The starting design was an 87-residue helical minibinder directed at the bacterial regulatory protein ArsR.

Target sequence: MVQPDKAARVFKVLSVESRVRLIELLKQRSLCVNALARSLAITPAAVSQHLRVLRDAEVVIADKQGYHVHYRINPDTLAQWARIAGSVLQADGVRERVARSLAGTDG

Starting binder sequence: GPESEERRRAREEILDEIESGGNPEEAIAKYVDPRSEEAREYMRAMREYGRAENAMVDMSEEEMRRNAEELDRAYERFYAALYRALA

Computed backbone of the complex, before any changes:
Amino acid sequence: MVQPDKAARVFKVLSVESRVRLIELLKQRSLCVNALARSLAITPAAVSQHLRVLRDAEVVIADKQGYHVHYRINPDTLAQWARIAGSVLQADGVRERVARSLAGTDG
Amino acid sequence: GPESEERRRAREEILDEIESGGNPEEAIAKYVDPRSEEAREYMRAMREYGRAENAMVDMSEEEMRRNAEELDRAYERFYAALYRALA
């Protein structure tokens, strides 16, 4: 199934705290690199490197404007990734199935 | 010495305006004479940082690594120039 491979890539991108913080900030409004660097107390180069990972994954979109490049969230990607992560993490029926297995003699 | 509260607030307002897409020259002109040497230095540093930031968008990962230090130095120069212009 291709789904497990895609889910693994989703979680790999999200496994870095700075990238999660960037996503949270960008959900609020479009921001440039220096604003993100200031908010996260990390360097502009570090922000740019994280943004490249997010851009390649289509999580963010770069818009060149005036004196700065601004970044905004791609909401379609976030919606897709929420479904993927939710599918992996949903546990509907799991508690009941485990309870039957433990209580029922191989039943 | 310590940055006064008034200067800190001005710096934050200028940065907020630029971050919202405002014109950096107009933003600082609210607080200082835009013809002063310090204001002109601020604009040069801002343009230099902006060019470096724009260039990073199209770089490969390897190119970004090679240019990371220059981007960070340009940012530091911009911040220092803004600080001096408001002093």
């Amino acid at each position: 199934m291709v789904q497990p491979d895609k889910a693994a890539r989703v979680f790999k991108v999200l496994s870095v705290e700075s990238r999660v913080r960037l996503i949270e900030l960008l959900k609020q409004r479009s921001l440039c690199v220096n604003a993100l660097a200031r908010s996260l107390a990390i360097t502009p180069a570090a922000v740019s490197q994280h943004l490249r990972v997010l851009r390649d994954a289509e999580v963010v979109i770069a818009d060149k404007q005036g004196y700065h490049v601004h970044y905004r969230i791609n909401p379609d990607t976030l919606a897709q990734w929420a479904r993927i992560a939710g599918s992996v993490l949903q546990a509907d029926g799991v508690r009941e199935r485990v309870a039957r297995s433990l209580a029922g003699t191989d039943g | 010495g310590p940055e006064s509260e008034e200067r800190r607030r001005a710096r934050e307002e200028i940065l907020d305006e630029i971050e919202s897409g405002g014109n950096p020259e107009e933003a600082i002109a609210k607080y200082v004479d835009p013809r002063s040497e310090e204001a002109r230095e601020y604009m040069r540093a801002m343009r230099e940082y902006g060019r470096a930031e724009n260039a990073m968008v199209d770089m490969s990962e390897e190119e970004m690594r090679r240019n990371a230090e220059e981007l960070d130095r340009a940012y530091e120069r911009f911040y220092a120039a803004l600080y001096r212009a408001l002093a």

All structures and binding effects described here were computed, not measured, and may be mistaken.

On the binder's first helix, Glu12, Asp16 and Glu19 formed salt bridges with target Arg38. The third helix lay against target Tyr67, His68 and Val69, with binder Tyr49 and Glu53 both meeting His68. The fourth helix placed Met64, Leu71, Asp72 and Tyr75 along the target surface running from Thr43 to Arg52. Each variant was compared with the baseline, the best design up to that point.

## Variant 1: position 75

Valine in place of Tyr75 was predicted to weaken binding greatly. The tyrosine had rested against target Asn34 and Pro44, whereas valine reached only Pro44, suggesting that it was too short. Binder Tyr79 gained a hydrogen bond to Asn34, but binder Glu12 lost its salt bridge.

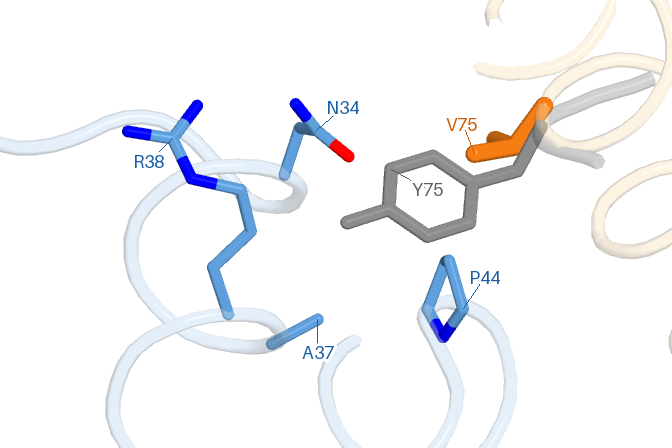
Valine (orange) in place of Tyr75 (gray), with target Asn34, Arg38 and Pro44 in blue. These views use one predicted model apiece and draw its polar contacts as dashes; the discussion ignores those that don't recur across predictions.

## Variant 2: position 75

With leucine in place of Tyr75, the design was predicted to bind more weakly. Leucine touched both target Asn34 and Pro44 and cost less than valine had. The broad aromatic ring probably covered this patch better than either aliphatic side chain, and tyrosine stayed.

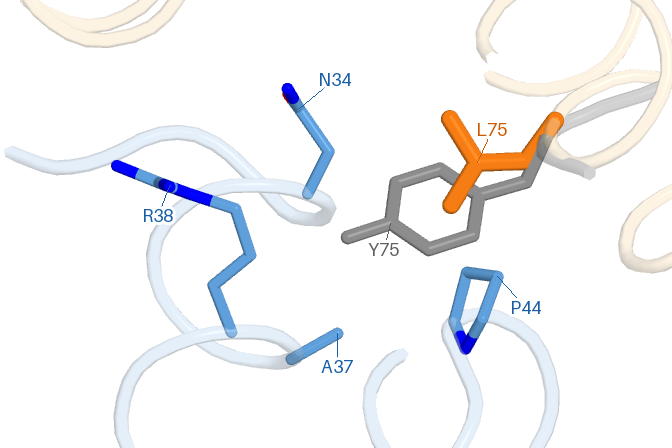
Leucine in place of Tyr75, beside target Asn34 and Pro44.

## Variant 3: position 54

Phenylalanine in place of Asn54 left predicted binding about the same. The asparagine had touched only target Val69, and the ring added Lys64, Tyr67 and His68. This wider contact brought no evident benefit, and the change was not kept.

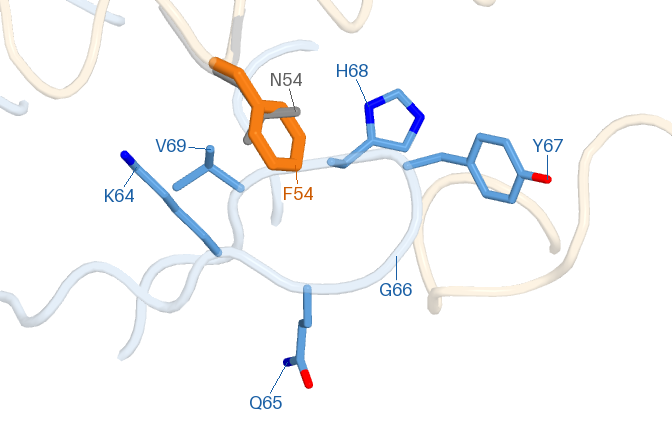
Phenylalanine in place of Asn54, with target Lys64, Tyr67, His68 and Val69.

## Variant 4: position 72

Arginine in place of Asp72 made the design far less likely to bind, by the model. Aspartate had hydrogen-bonded to the backbone of target Ala45, near the start of a helix, where negative charge is generally favorable. The variant could not be placed reliably on the target, perhaps because a long, positive side chain could not cap that helix.

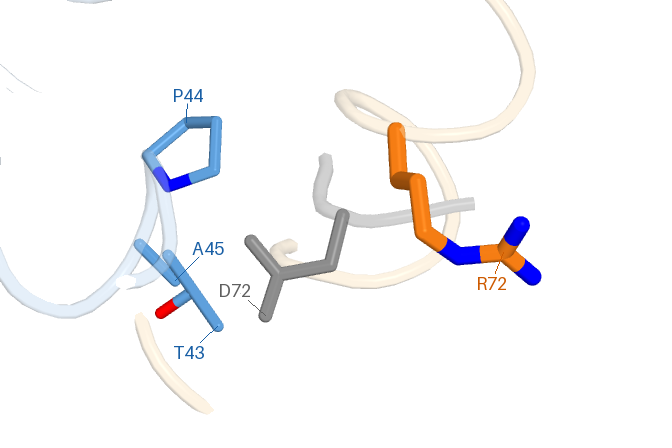
Arginine in place of Asp72, with target Thr43, Pro44 and Ala45.

## Variant 5: position 19

Isoleucine in place of Glu19 was predicted to weaken binding. Glutamate had touched target Cys32 and Ala35, paired with Arg38 and made a backbone hydrogen bond to His70. Isoleucine retained only the Ala35 contact. New hydrogen bonds from binder Glu53 to the target backbone apparently did not make up the loss.

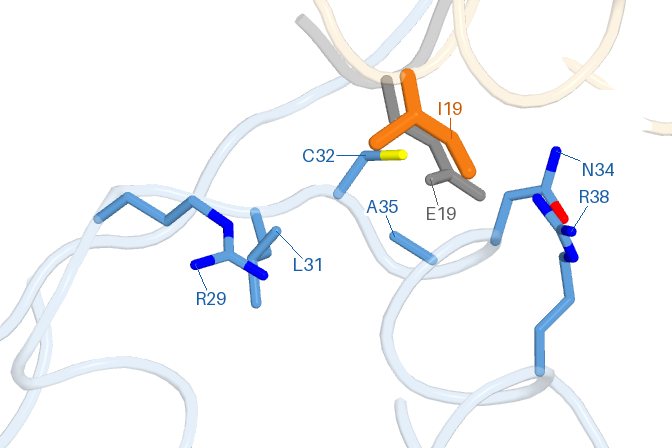
Isoleucine in place of Glu19, near target Cys32, Ala35 and Arg38.

## Variant 6: position 49

Threonine in place of Tyr49 was predicted to strengthen binding, and this variant became the baseline. The ring had lain against target Asn34 and His68, while the smaller threonine hydrogen-bonded to His68. Binder Asn54 and Tyr79 gained hydrogen bonds to the target's Tyr67 backbone and Asn34, respectively, and binder Glu53 lost its bonds to target Val33 and His68. Removing bulk may have let the helices settle more favorably.

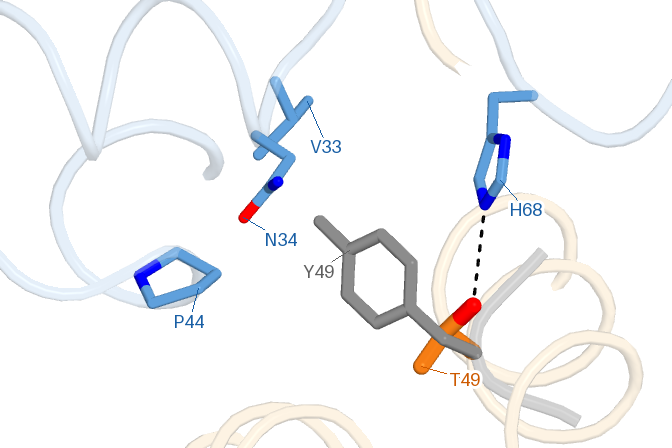
Threonine in place of Tyr49, with target Asn34 and His68.

## Variant 7: position 53

With aspartate in place of Glu53, the design was predicted to bind more tightly, and the change joined Thr49 in the baseline. Glutamate had touched target Val33 and His68, but aspartate met only His68, and binder Asp72 lost a hydrogen bond to target Thr43. These losses did not explain the gain, although the shorter acid may have fitted the space more easily.

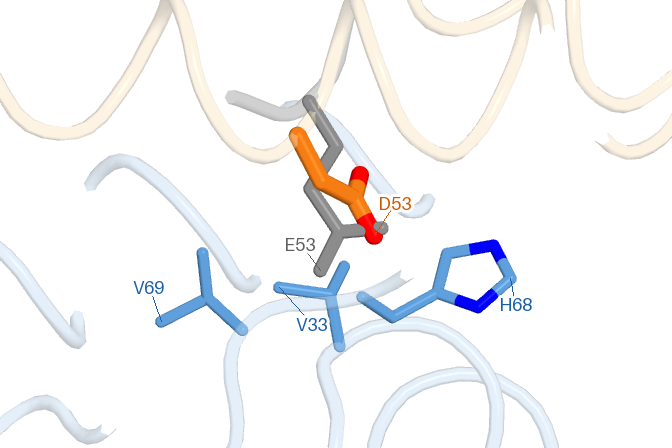
Aspartate in place of Glu53, beside target Val33, His68 and Val69.

## Variant 8: position 53

Histidine in place of Asp53 was predicted to weaken binding sharply. It left target His68 to touch Val33, Val69 and Tyr71, with hydrogen bonds to Ser48 and Tyr71. Meanwhile, binder Asn54 lost its hold on target Tyr67 and Val69. Despite its new contacts, the ring seemed to disturb the local fit, and it also removed a negative charge.

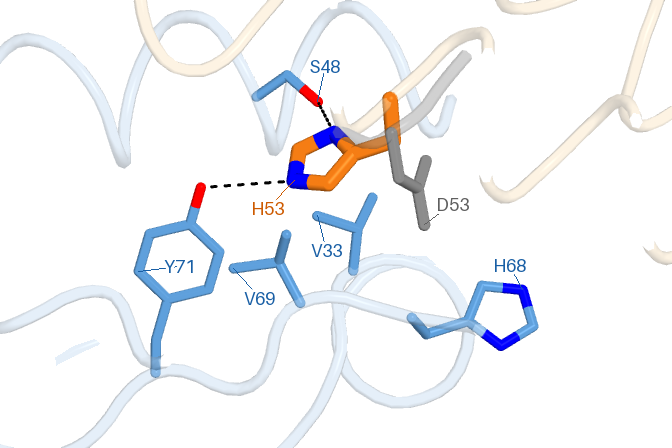
Histidine in place of Asp53, among target Val33, Ser48, His68, Val69 and Tyr71.

## Variant 9: position 15

Isoleucine in place of Leu15 made little difference to predicted binding. Both isomers leaned against target Arg38, so the position of the branch appeared unimportant. Leucine was retained.

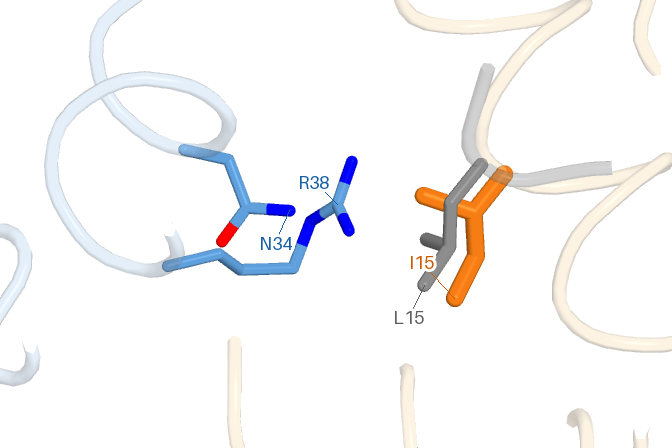
Isoleucine in place of Leu15, near target Asn34 and Arg38.

## Variant 10: position 12

With alanine in place of Glu12, the design was about as likely to bind, by the model, and the baseline stood. The salt bridge to target Arg38 disappeared, and alanine made no lasting contact. Binder Asp16 and Glu19 probably gave that arginine enough acidic partners.

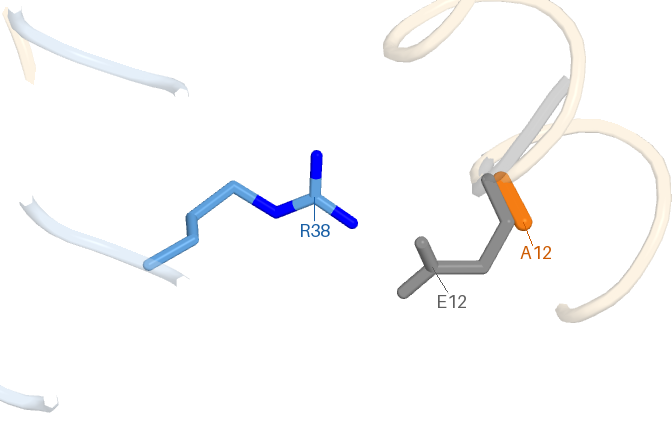
Alanine in place of Glu12, with target Arg38.

## Variant 11: position 49

Tyrosine in place of Thr49, a return to the starting residue, was predicted to weaken binding. Ring contacts with target Asn34 and His68 replaced the hydrogen bond to His68, and binder Tyr79 lost its bond to Asn34. The preference for threonine therefore held with either glutamate or aspartate at binder position 53.

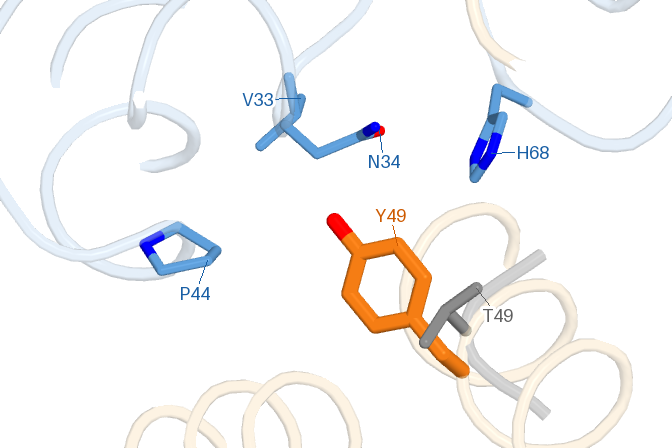
Tyrosine in place of Thr49, beside target Asn34 and His68.

## Variant 12: position 15

Phenylalanine in place of Leu15 left predicted binding essentially unchanged and was not adopted. Like leucine, the ring rested on target Arg38, although binder Asp53 lost its contact with target His68 and binder Asn54 its bond to target Tyr67. The site seemed to accept varied hydrophobic shapes.

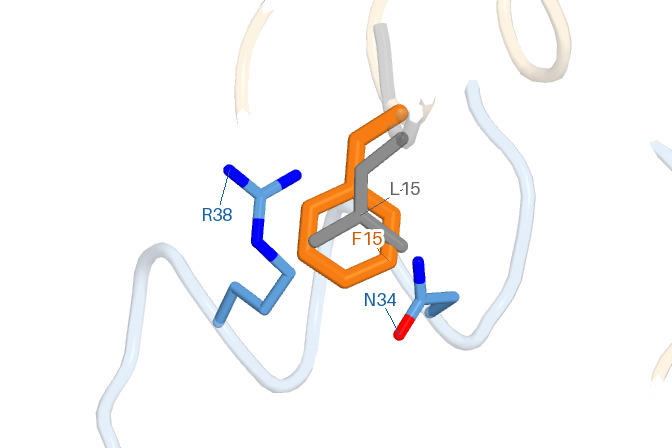
Phenylalanine in place of Leu15, with target Asn34 and Arg38.

## Variant 13: position 57

Glutamine in place of Val57 was predicted neither to strengthen nor to weaken binding appreciably. It preserved valine's backbone hydrogen bond to target Arg55 and contact with Val69, and added hydrogen bonds to Arg55 and Tyr71. The cost of ordering and desolvating a flexible amide may have offset them. Valine stayed.

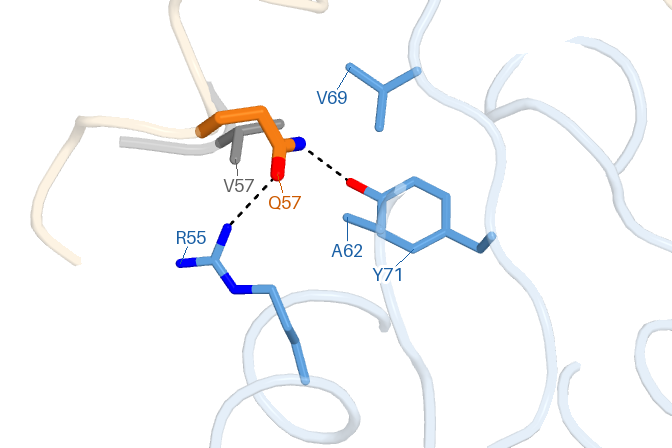
Glutamine in place of Val57, near target Arg55, Val69 and Tyr71.

## Variant 14: position 20

Glutamine in place of Ser20 had no clear effect on predicted binding and was set aside. Serine had made no consistent contact, and glutamine only grazed target Arg29, as might be expected at the rim of the interface.

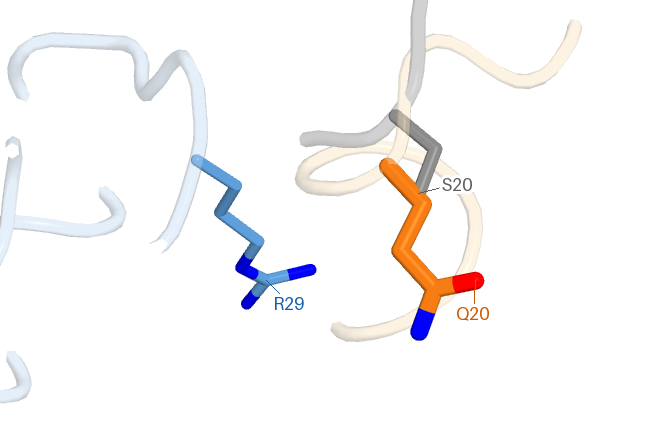
Glutamine in place of Ser20, with target Arg29.

## Variant 15: position 65

With aspartate in place of Arg65, the design was predicted to bind about as tightly as the baseline, which was retained. A glancing contact with target Gln49 became a hydrogen bond, possibly worth little because water competes for such partners.

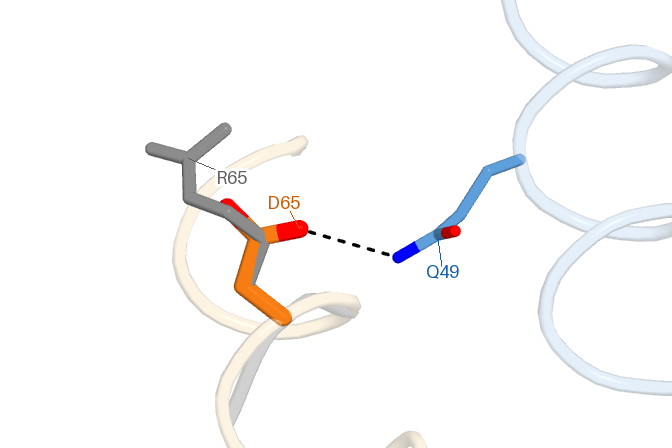
Aspartate in place of Arg65, beside target Gln49.

## Variant 16: position 49

Histidine in place of Thr49 made the design less likely to bind, by the model. Both residues hydrogen-bonded to target His68, so that bond alone could not account for threonine's advantage. Binder Asp53 lost contact with His68, and binder Asn54 lost its bond to target Tyr67. As with tyrosine, the ring may have been too bulky.

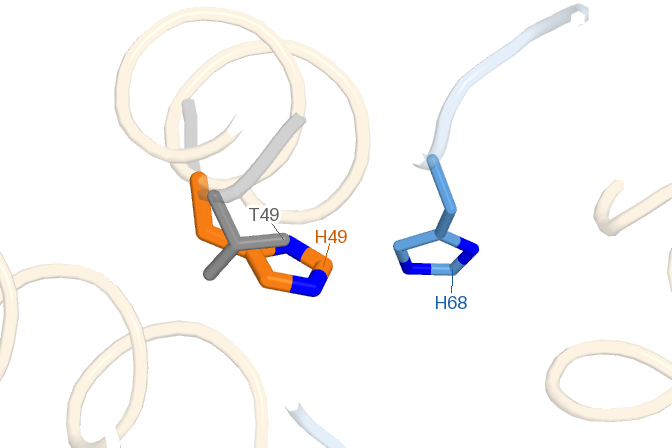
Histidine in place of Thr49, with target His68.

## Variant 17: position 53

Tryptophan in place of Asp53 was predicted to weaken binding severely. Aspartate had sat against target His68, but no dependable bound arrangement emerged with tryptophan. Together with the glutamate and histidine results, this suggested a site with little spare room.

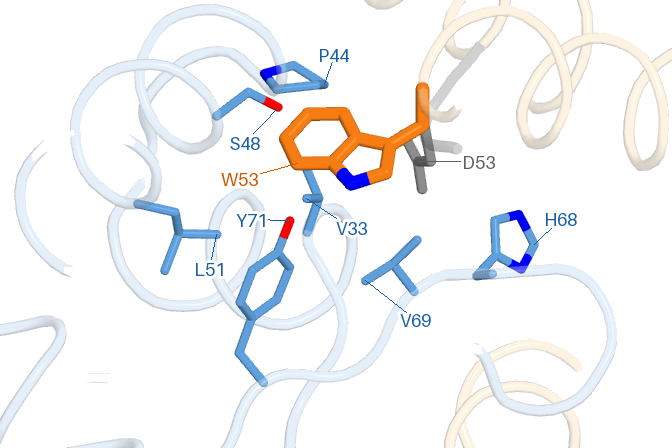
Tryptophan in place of Asp53, overlaid on the baseline's pose, with target Val33, His68, Val69 and Tyr71.

## Variant 18: position 60

With tryptophan in place of Ser60, the design was much less likely to bind, by the model. Serine, in the loop before the binder's fourth helix, had only brushed target Arg52, and the variant's placement was uncertain. So slight a contact did not explain the result, though the large ring may have distorted the loop or crowded the target.

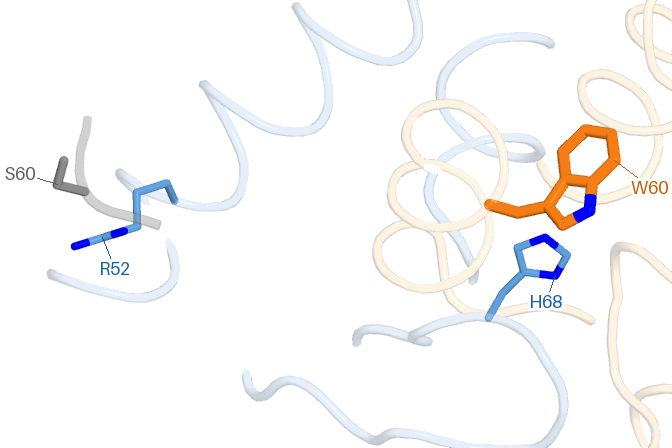
Tryptophan in place of Ser60, overlaid on the baseline's pose, with target Arg52 and His68.

## Variant 19: position 65

Leucine in place of Arg65 left predicted binding much as it was and was not carried forward. Like arginine, it scarcely reached target Gln49. Positive, negative and hydrophobic residues had all fared alike here, suggesting a peripheral position.

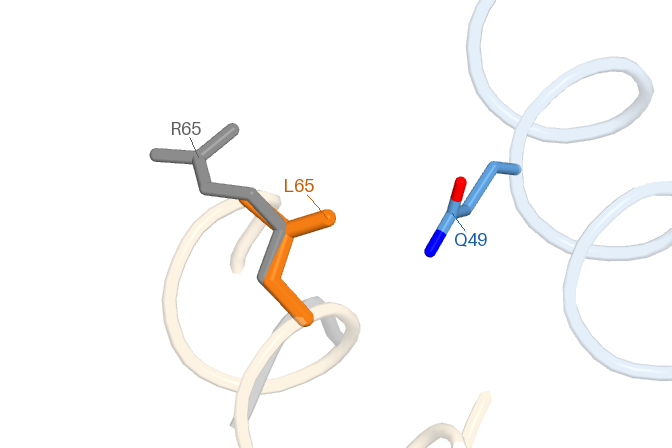
Leucine in place of Arg65, near target Gln49.

## The final design and the target's preferences

The best design was variant 7, with threonine in place of Tyr49 and aspartate in place of Glu53. It was predicted to bind far more tightly than the starting design, and its interface was modelled with confidence.

Final binder sequence: GPESEERRRAREEILDEIESGGNPEEAIAKYVDPRSEEAREYMRAMRETGRADNAMVDMSEEEMRRNAEELDRAYERFYAALYRALA

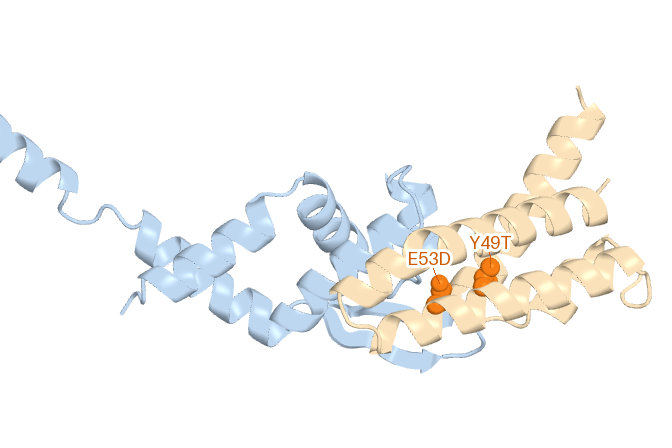
The final complex, with the target in pale blue, the binder in pale orange, and binder Thr49 and Asp53 as orange spheres.

The predictions favored compact polar side chains facing target His68, namely threonine at binder position 49 and aspartate at 53. They also favored keeping binder Glu19 by target Arg38, binder Asp72 at the backbone of target Ala45, and binder Tyr75 across target Asn34 and Pro44. Binder Asp16, Met46, Met64 and Leu71 made contacts in both the starting and final designs but were never varied. Binder positions 12, 15, 20, 54, 57 and 65 tolerated the changes tried, with no predicted gain even where contacts were added.

By the model, the changes to avoid in the binder were rings at 49 or 53, tryptophan at loop position 60, isoleucine or arginine in place of the acids at 19 and 72, respectively, and smaller aliphatic residues at 75.